User: The target is a histidine kinase from Sphingomonas.

Target sequence: MKPSLDEEIVVLAIADRALRSIWSARLGLAGEIMMIVDNFDDAALDAGMRESATLITDTGAPRLPPSERVVAIRQRGWCNGVILFVCKPHPDIDDPRCAIVLRDSETERVVALLKRWRAQMVSV

Starting minibinder: MLSKRYKRLFRMNMKSAIKELKSLIKEYKEAVKKGDDKKAKKAFSYIKDVLGEMIVFIVQFIKRKLNS

Predicted complex (target, then binder):
């Protein structure tokens, strides 16, 4: 039996407590199936989960540029969608399944990205 | 009918929320004991946030149960 794409999981690894509460509510109301962890290296996250789930995170080394933080995330086996929350404007990243999102001002972008990436996954 | 995968995720999410709630209650009690009203108010605000998160998980669980 082929895996069902209607059960894509979103992993929230958000350290900022207020930000996590906002996004768990928004995504839950949007119907997304979530797994909430303390960080993207959590032992509950096996390789299969990392390969197939979309990661939404604010964690990583905040002193590093967003592009370097994404590289580290990809090196940890996160091969699907990645949304990295940042506090400052940032240049675009040349990764079609990665978005660097301003945490306080680009709130509508996250849901739109998840919908777009899910549609691309089905059509491919 | 709810999938085993989804039930496992719900259980994990609730367990994580309960763990954080316990930690926040400890912070609240400590702040009250020290008379640190600012910390106590902040911890209580976070307790309400975690409870709200748990309500979202429960509502989603019920909606999926009714649709299965």
């Amino acid at each position: 039996m082929k895996p069902s794409l209607d059960e894509e999981i979103v992993v929230l690894a958000i350290a900022d407590r207020a930000l996590r509460s906002i996004w768990s509510a928004r995504l839950g109301l949007a119907g997304e199936i979530m797994m909430i962890v303390d960080n993207f290296d959590d032992a509950a996250l096996d390789a299969g989960m990392r390969e197939s789930a979309t990661l939404i995170t604010d964690t990583g080394a905040p002193r590093l540029p967003p592009s370097e933080r994404v590289v580290a995330i990809r090196q940890r086996g996160w091969c699907n969608g990645v949304i990295l929350f940042v506090c400052k404007p940032h240049p675009d990243i040349d990764d079609p399944r990665c978005a660097i999102v301003l945490r306080d001002s680009e709130t509508e972008r996250v849901v739109a990205l998840l919908k777009r990436w899910r549609a691309q996954m089905v059509s491919v | 009918m709810l999938s085993k995968r989804y039930k496992r995720l719900f259980r994990m999410n609730m367990k994580s929320a309960i763990k954080e709630l316990k930690s926040l209650i400890k912070e609240y009690k400590e702040a009250v004991k020290k008379g640190d009203d600012k910390k106590a108010k902040k911890a209580f605000s976070y307790i309400k946030d975690v409870l709200g998160e748990m309500i979202v998980f429960i509502v989603q669980f019920i909606k999926r149960k009714l649709n299965s």

Advisor: All structures and binding changes here are computed by a model, and none is measured.

User: Is the binder mutation E20→R predicted to be beneficial, detrimental or neutral?

Advisor: Neutral. E20, on the binder's first helix, forms salt bridges with target R17 and R20. Arginine gives these up and rests against target R20, like charge beside like. Binder E53 also loses its bridge to target R20, but binder E27 gains one to R17, which may partly compensate. The starting sequence remains the working design.

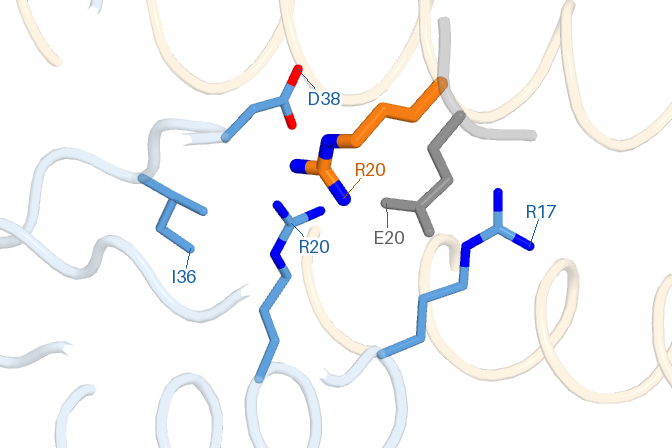
E20→R near target R17, R20, I36 and D38, with the old side chain gray, the new one orange and target residues blue. These views use one predicted model apiece and draw its polar contacts as dashes; the text follows the consensus of the predictions, so the two can differ.

User: Does the Q60→H variant retain less predicted affinity than the working design?

Advisor: Yes, it retains less. Q60, on the second helix, hydrogen bonds to the backbone of target E32. A rigid histidine ring may fit this spot poorly, but the model cannot place the variant reliably, so that is a guess. Q60 stays.

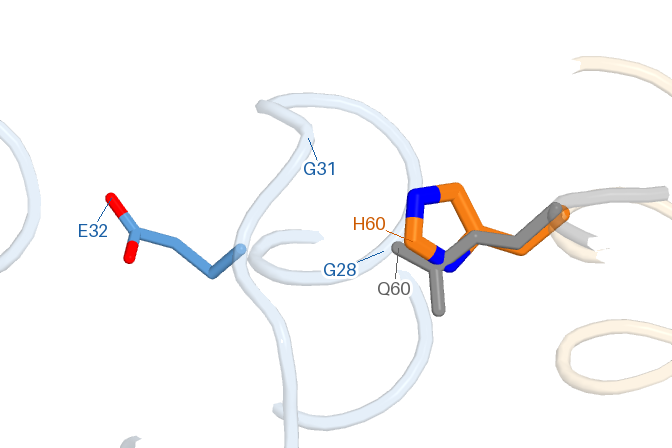
Q60→H near target G28, G31 and E32.

User: Weaker or stronger in the model: the binder with E53→T?

Advisor: Neither. The shorter threonine loses the salt bridge to target R20 and only grazes target S21 and S24. Meanwhile binder E27 pairs with target R17, and binder Q60 bonds to the backbone of target G28. The lost bridge seems replaceable, but the mutation is not kept.

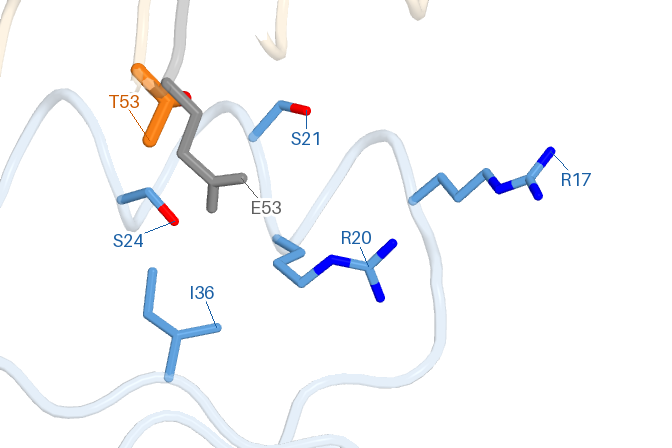
E53→T with target R17, R20, S21, S24 and I36.

User: In the computational model, does V50→F tighten or loosen the complex?

Advisor: It loosens the complex. V50, on the second helix, just brushes target R17. A large aromatic ring may crowd this position, though the variant has no dependable structure to show it. Valine stays.

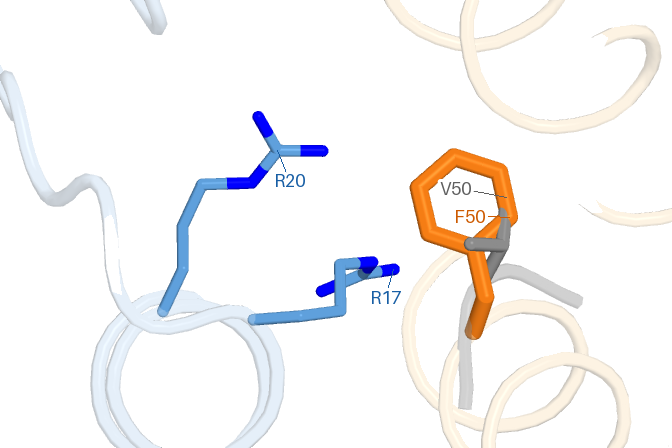
V50→F laid onto the earlier design's pose, beside target R17 and R20.

User: Which label does the prediction give L9→R: beneficial, detrimental or neutral?

Advisor: Detrimental. L9, on the first helix, lies against target I9 and M35. The arginine's placement is uncertain, but a charge plausibly suits this greasy patch badly, since burying it means stripping away its water. The working design keeps leucine.

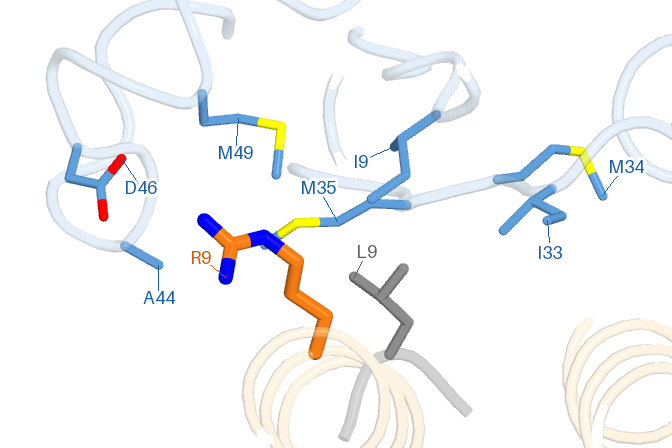
L9→R among target I9, I33, M34, M35, D46 and M49.

User: Is the K19→Y variant expected to retain less affinity?

Advisor: No, it retains about the same. Neither lysine nor tyrosine makes lasting contact with the target from this first-helix position. Binder F57 loses its contact with target M34, at no evident cost. The working design is unchanged.

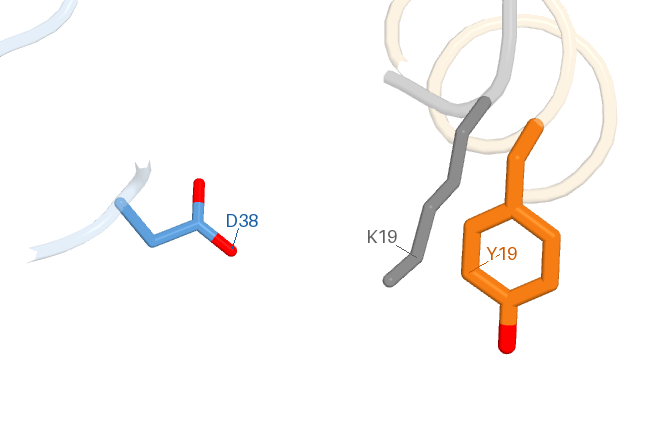
K19→Y with target D38.

User: Is predicted binding weaker or stronger with Y6→F, E20→Q and V56→A together?

Advisor: Weaker. In the working design, Y6 rests on target I33, E20 pairs with target R17 and R20, and V56 covers target A25 and G28. The mutations remove a hydroxyl, a charge and some nonpolar bulk, respectively. The resulting pose is unreliable and no single mutation can be blamed, although the neutral E20→R result argues against the lost charge being the whole cause. All three are dropped.

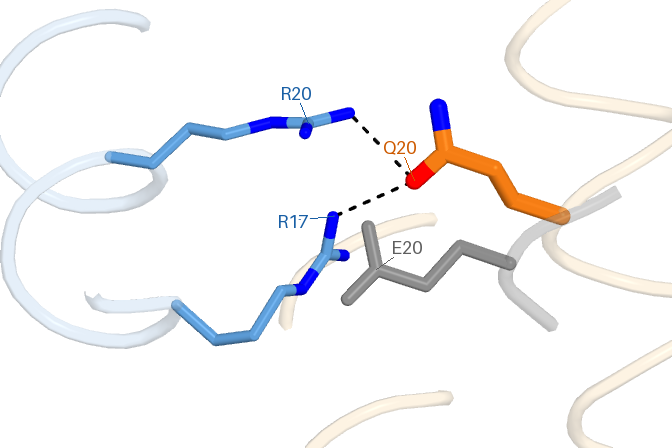
E20→Q beside target R17 and R20.

User: Does S16→K tighten or loosen the modelled complex?

Advisor: It tightens the complex by a large margin. S16, on the first helix, has no stable contact with the target. Lysine lays its long carbon chain along target I36 and V37 and forms a salt bridge with target D38, so reach and charge probably both help. Binder N13, L24 and V56 also gain packing on target I36, R17 and L29, respectively. The working design now carries K16.

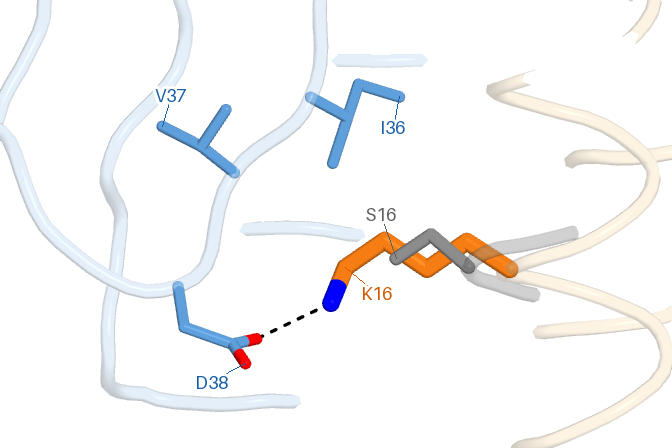
S16→K with target I36, V37 and D38.

User: Beneficial, detrimental or neutral: what is the prediction for A17→T?

Advisor: Beneficial. Neither alanine nor threonine at this first-helix position touches the target steadily, and the shifts elsewhere are mixed. Binder D49 gains a backbone hydrogen bond with target S21, but binder N13, E53 and V56 each lose a contact, and binder K16 and E20 come close to like charges on the target. The contacts do not explain the gain. T17 joins the working design.

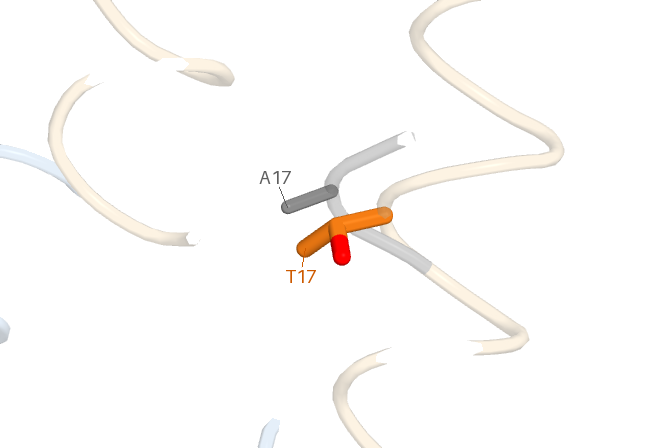
A17→T, with no target residue close enough to be drawn.

User: Does the A43→V variant retain less computed affinity than the working design?

Advisor: No, it retains about as much. This second-helix position makes no regular contact with the target either way, so valine's extra bulk has nothing there to engage. Alanine stays.

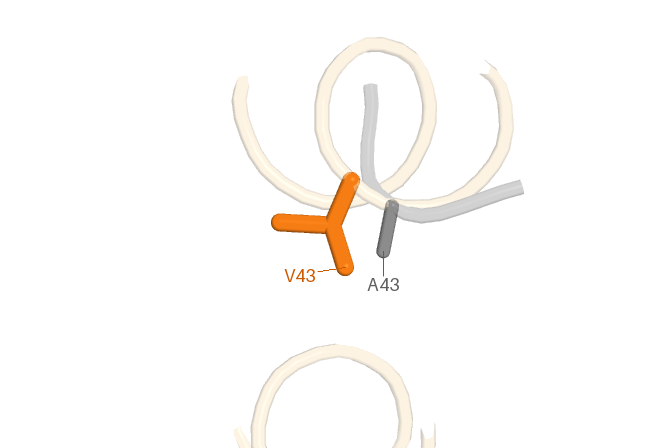
A43→V, with no target residue near enough to be shown.

User: Weaker or stronger, as modelled: the binder with Y46→L, D49→L and Q60→E?

Advisor: Stronger. All three sit on the second helix. Y46 leans on target R17, while leucine reaches both R17 and A18. D49 contacts target S21, while leucine instead packs against target A18 and I22. E60 trades glutamine's bond to the backbone of target E32 for contact with target G28.

Binder E27 also gains a salt bridge to target R17, and the like-charge encounters of binder K16 and E20 disappear. Covering the nonpolar A18 and I22 is a plausible source of the gain, but no mutation is tested alone. All three enter the working design.

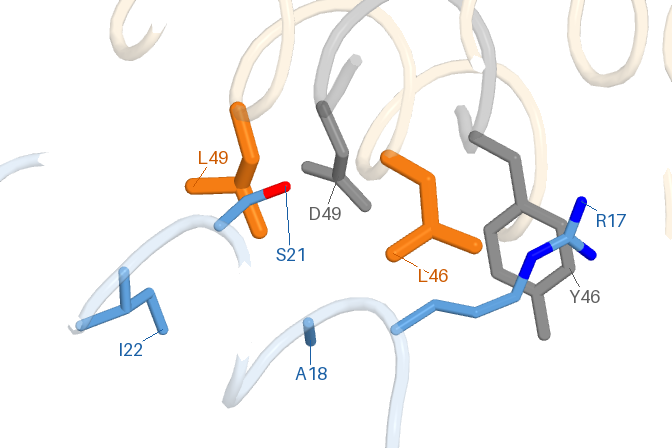
D49→L and Y46→L against target R17, A18, S21 and I22.

User: In the model, does R5→F tighten or loosen the complex?

Advisor: Neither; predicted binding is about unchanged. R5, early in the first helix, hydrogen bonds to the backbone of target E7 and touches target I9. Phenylalanine loses the bond and packs on target M1, I9 and M49, while binder L9 slips off I9. The gains and losses appear to cancel, and R5 stays.

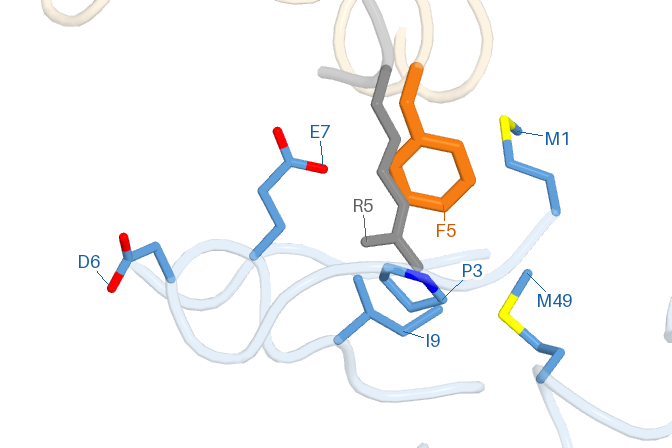
R5→F among target M1, P3, D6, E7, I9 and M49.

User: Choose one predicted label for Y6→N, L9→Y and E53→H together: beneficial, detrimental or neutral.

Advisor: Detrimental. N6 still touches target I33. Y9 keeps leucine's contacts with target I9 and M35 and adds target I33 and M49. H53 keeps glutamate's hydrogen bond to target S21, loses the one to S24, and adds packing on target A25.

Elsewhere, binder R5 leaves target I9, binder M12 leaves target M35, and binder E20 loses its bridge to target R17. The bulky tyrosine may displace its neighbours, but the three effects cannot be separated. None is kept.

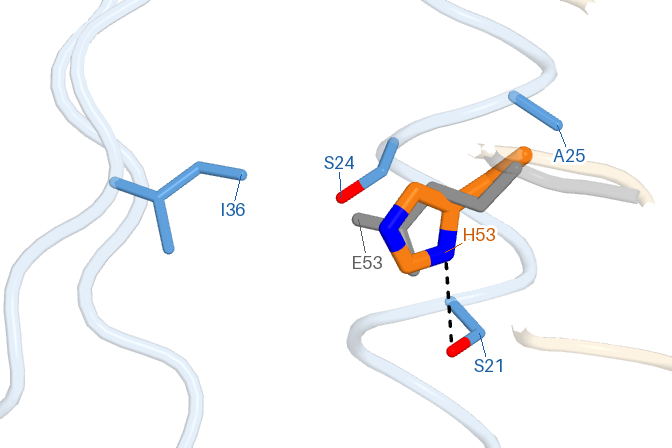
E53→H with target S21, S24, A25 and I36.

User: Is the F57→L variant predicted to retain less affinity?

Advisor: No, it holds about the same. F57, on the second helix, sits against target S24 and I36, whereas leucine only skims target S24 and M34. The ring's fuller contact seems dispensable, at least with another nonpolar side chain in its place. The working design keeps F57.

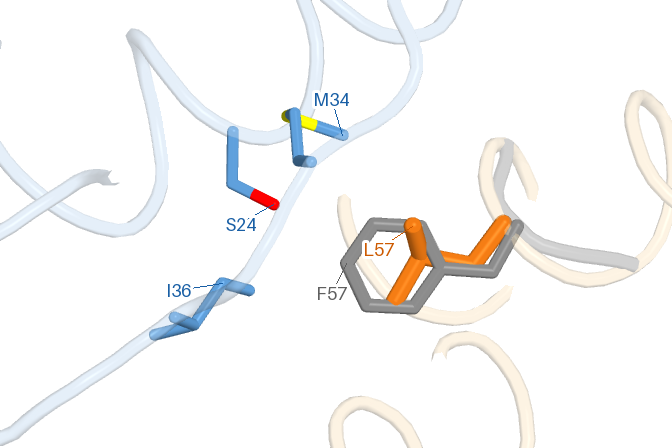
F57→L near target S24, M34 and I36.

User: Is the binder with R5→N, F57→N and R64→L expected to bind more weakly or more strongly?

Advisor: More weakly. N5 loses arginine's backbone bond and only grazes target E7 and I9. N57 gives up packing on target I36 and hydrogen bonds to the side chain and backbone of target S24. R64, late in the second helix, bonds to the backbone of target G31 and lies on target I33, but leucine makes no lasting contact. Binder L49 also leaves target I22, and binder V56 and E60 leave target G28, though E60 picks up L29. The new bonds probably cannot repay these combined losses, and the set is dropped.

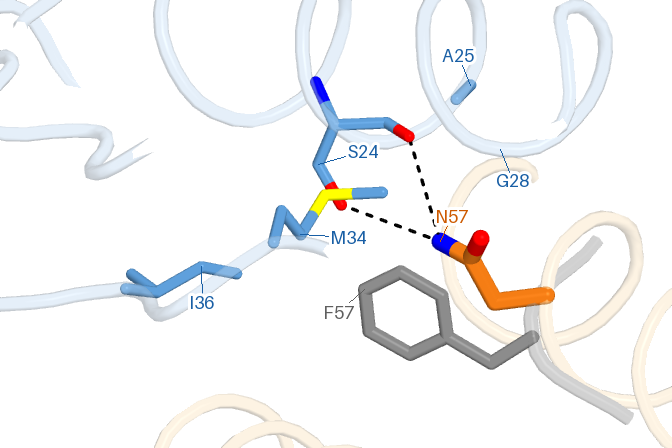
F57→N with target S24, A25, G28, M34 and I36.

User: Does S3→T tighten or loosen the computed complex?

Advisor: Neither. S3, in a loop at the start of the binder, has no steady partner, and threonine just brushes target D6. Binder R5 gains contact with target D6 and binder R64 bridges to target E7, while binder M12 and K16 lose packing on target M35 and V37. These shifts seem to balance, so S3 stays.

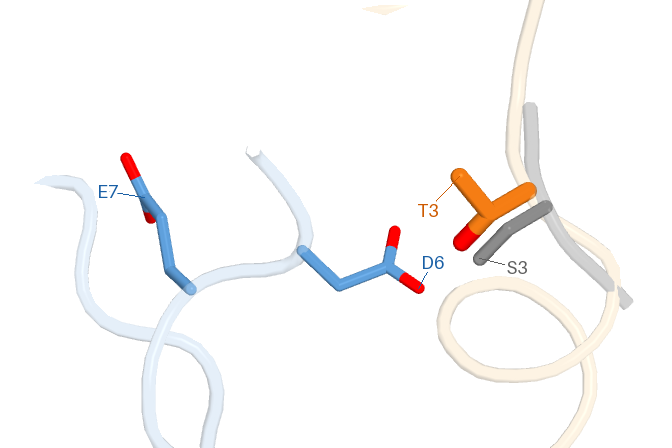
S3→T beside target D6 and E7.

User: Which design is best overall, and what does this target want from a binder?

Advisor: The best carries S16→K, A17→T, Y46→L, D49→L and Q60→E. It has a confidently modelled interface and is predicted to bind far better than the start.

Final sequence: MLSKRYKRLFRMNMKKTIKELKSLIKEYKEAVKKGDDKKAKKAFSLIKLVLGEMIVFIVEFIKRKLNS

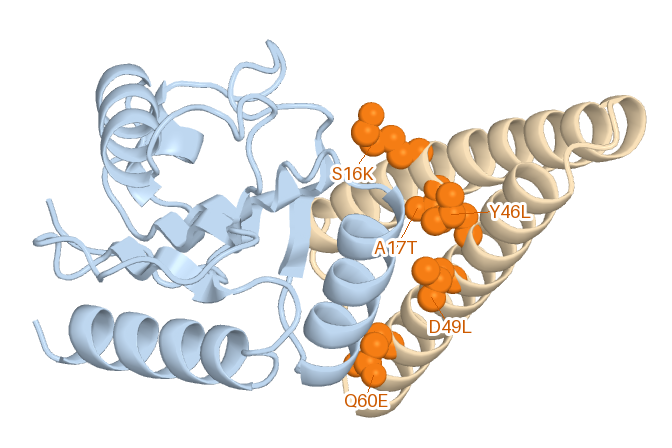
The final complex, with the target pale blue, the binder pale orange and side chains that differ from the start as orange spheres.

The predictions favor covering two surfaces. Along the target's strands, binder Y6, L9 and M12 supply nonpolar packing on I33, I9 and M35, and binder N13 hydrogen bonds to the backbone of M34 and I36. The clearest single gain is a long, positive side chain at binder position 16, crossing target I36 and V37 to reach D38.

Along the target's helix, the favored design has leucines at binder positions 46 and 49 over A18 and I22, and valine at 56 over A25, G28 and L29. The leucines' support comes only in combination with binder E60. Binder E20 and E27 pair with the target's arginines, and binder E53 bonds to target S21 and S24, though positions 20 and 53 each tolerate a substitution early on. Binder position 57 accepts phenylalanine or leucine, and T17 helps for reasons the contacts leave open.

The predictions disfavor arginine at binder position 9, phenylalanine at 50 and histidine at 60. They also warn against stripping several established contacts at once, even when new ones appear in their place.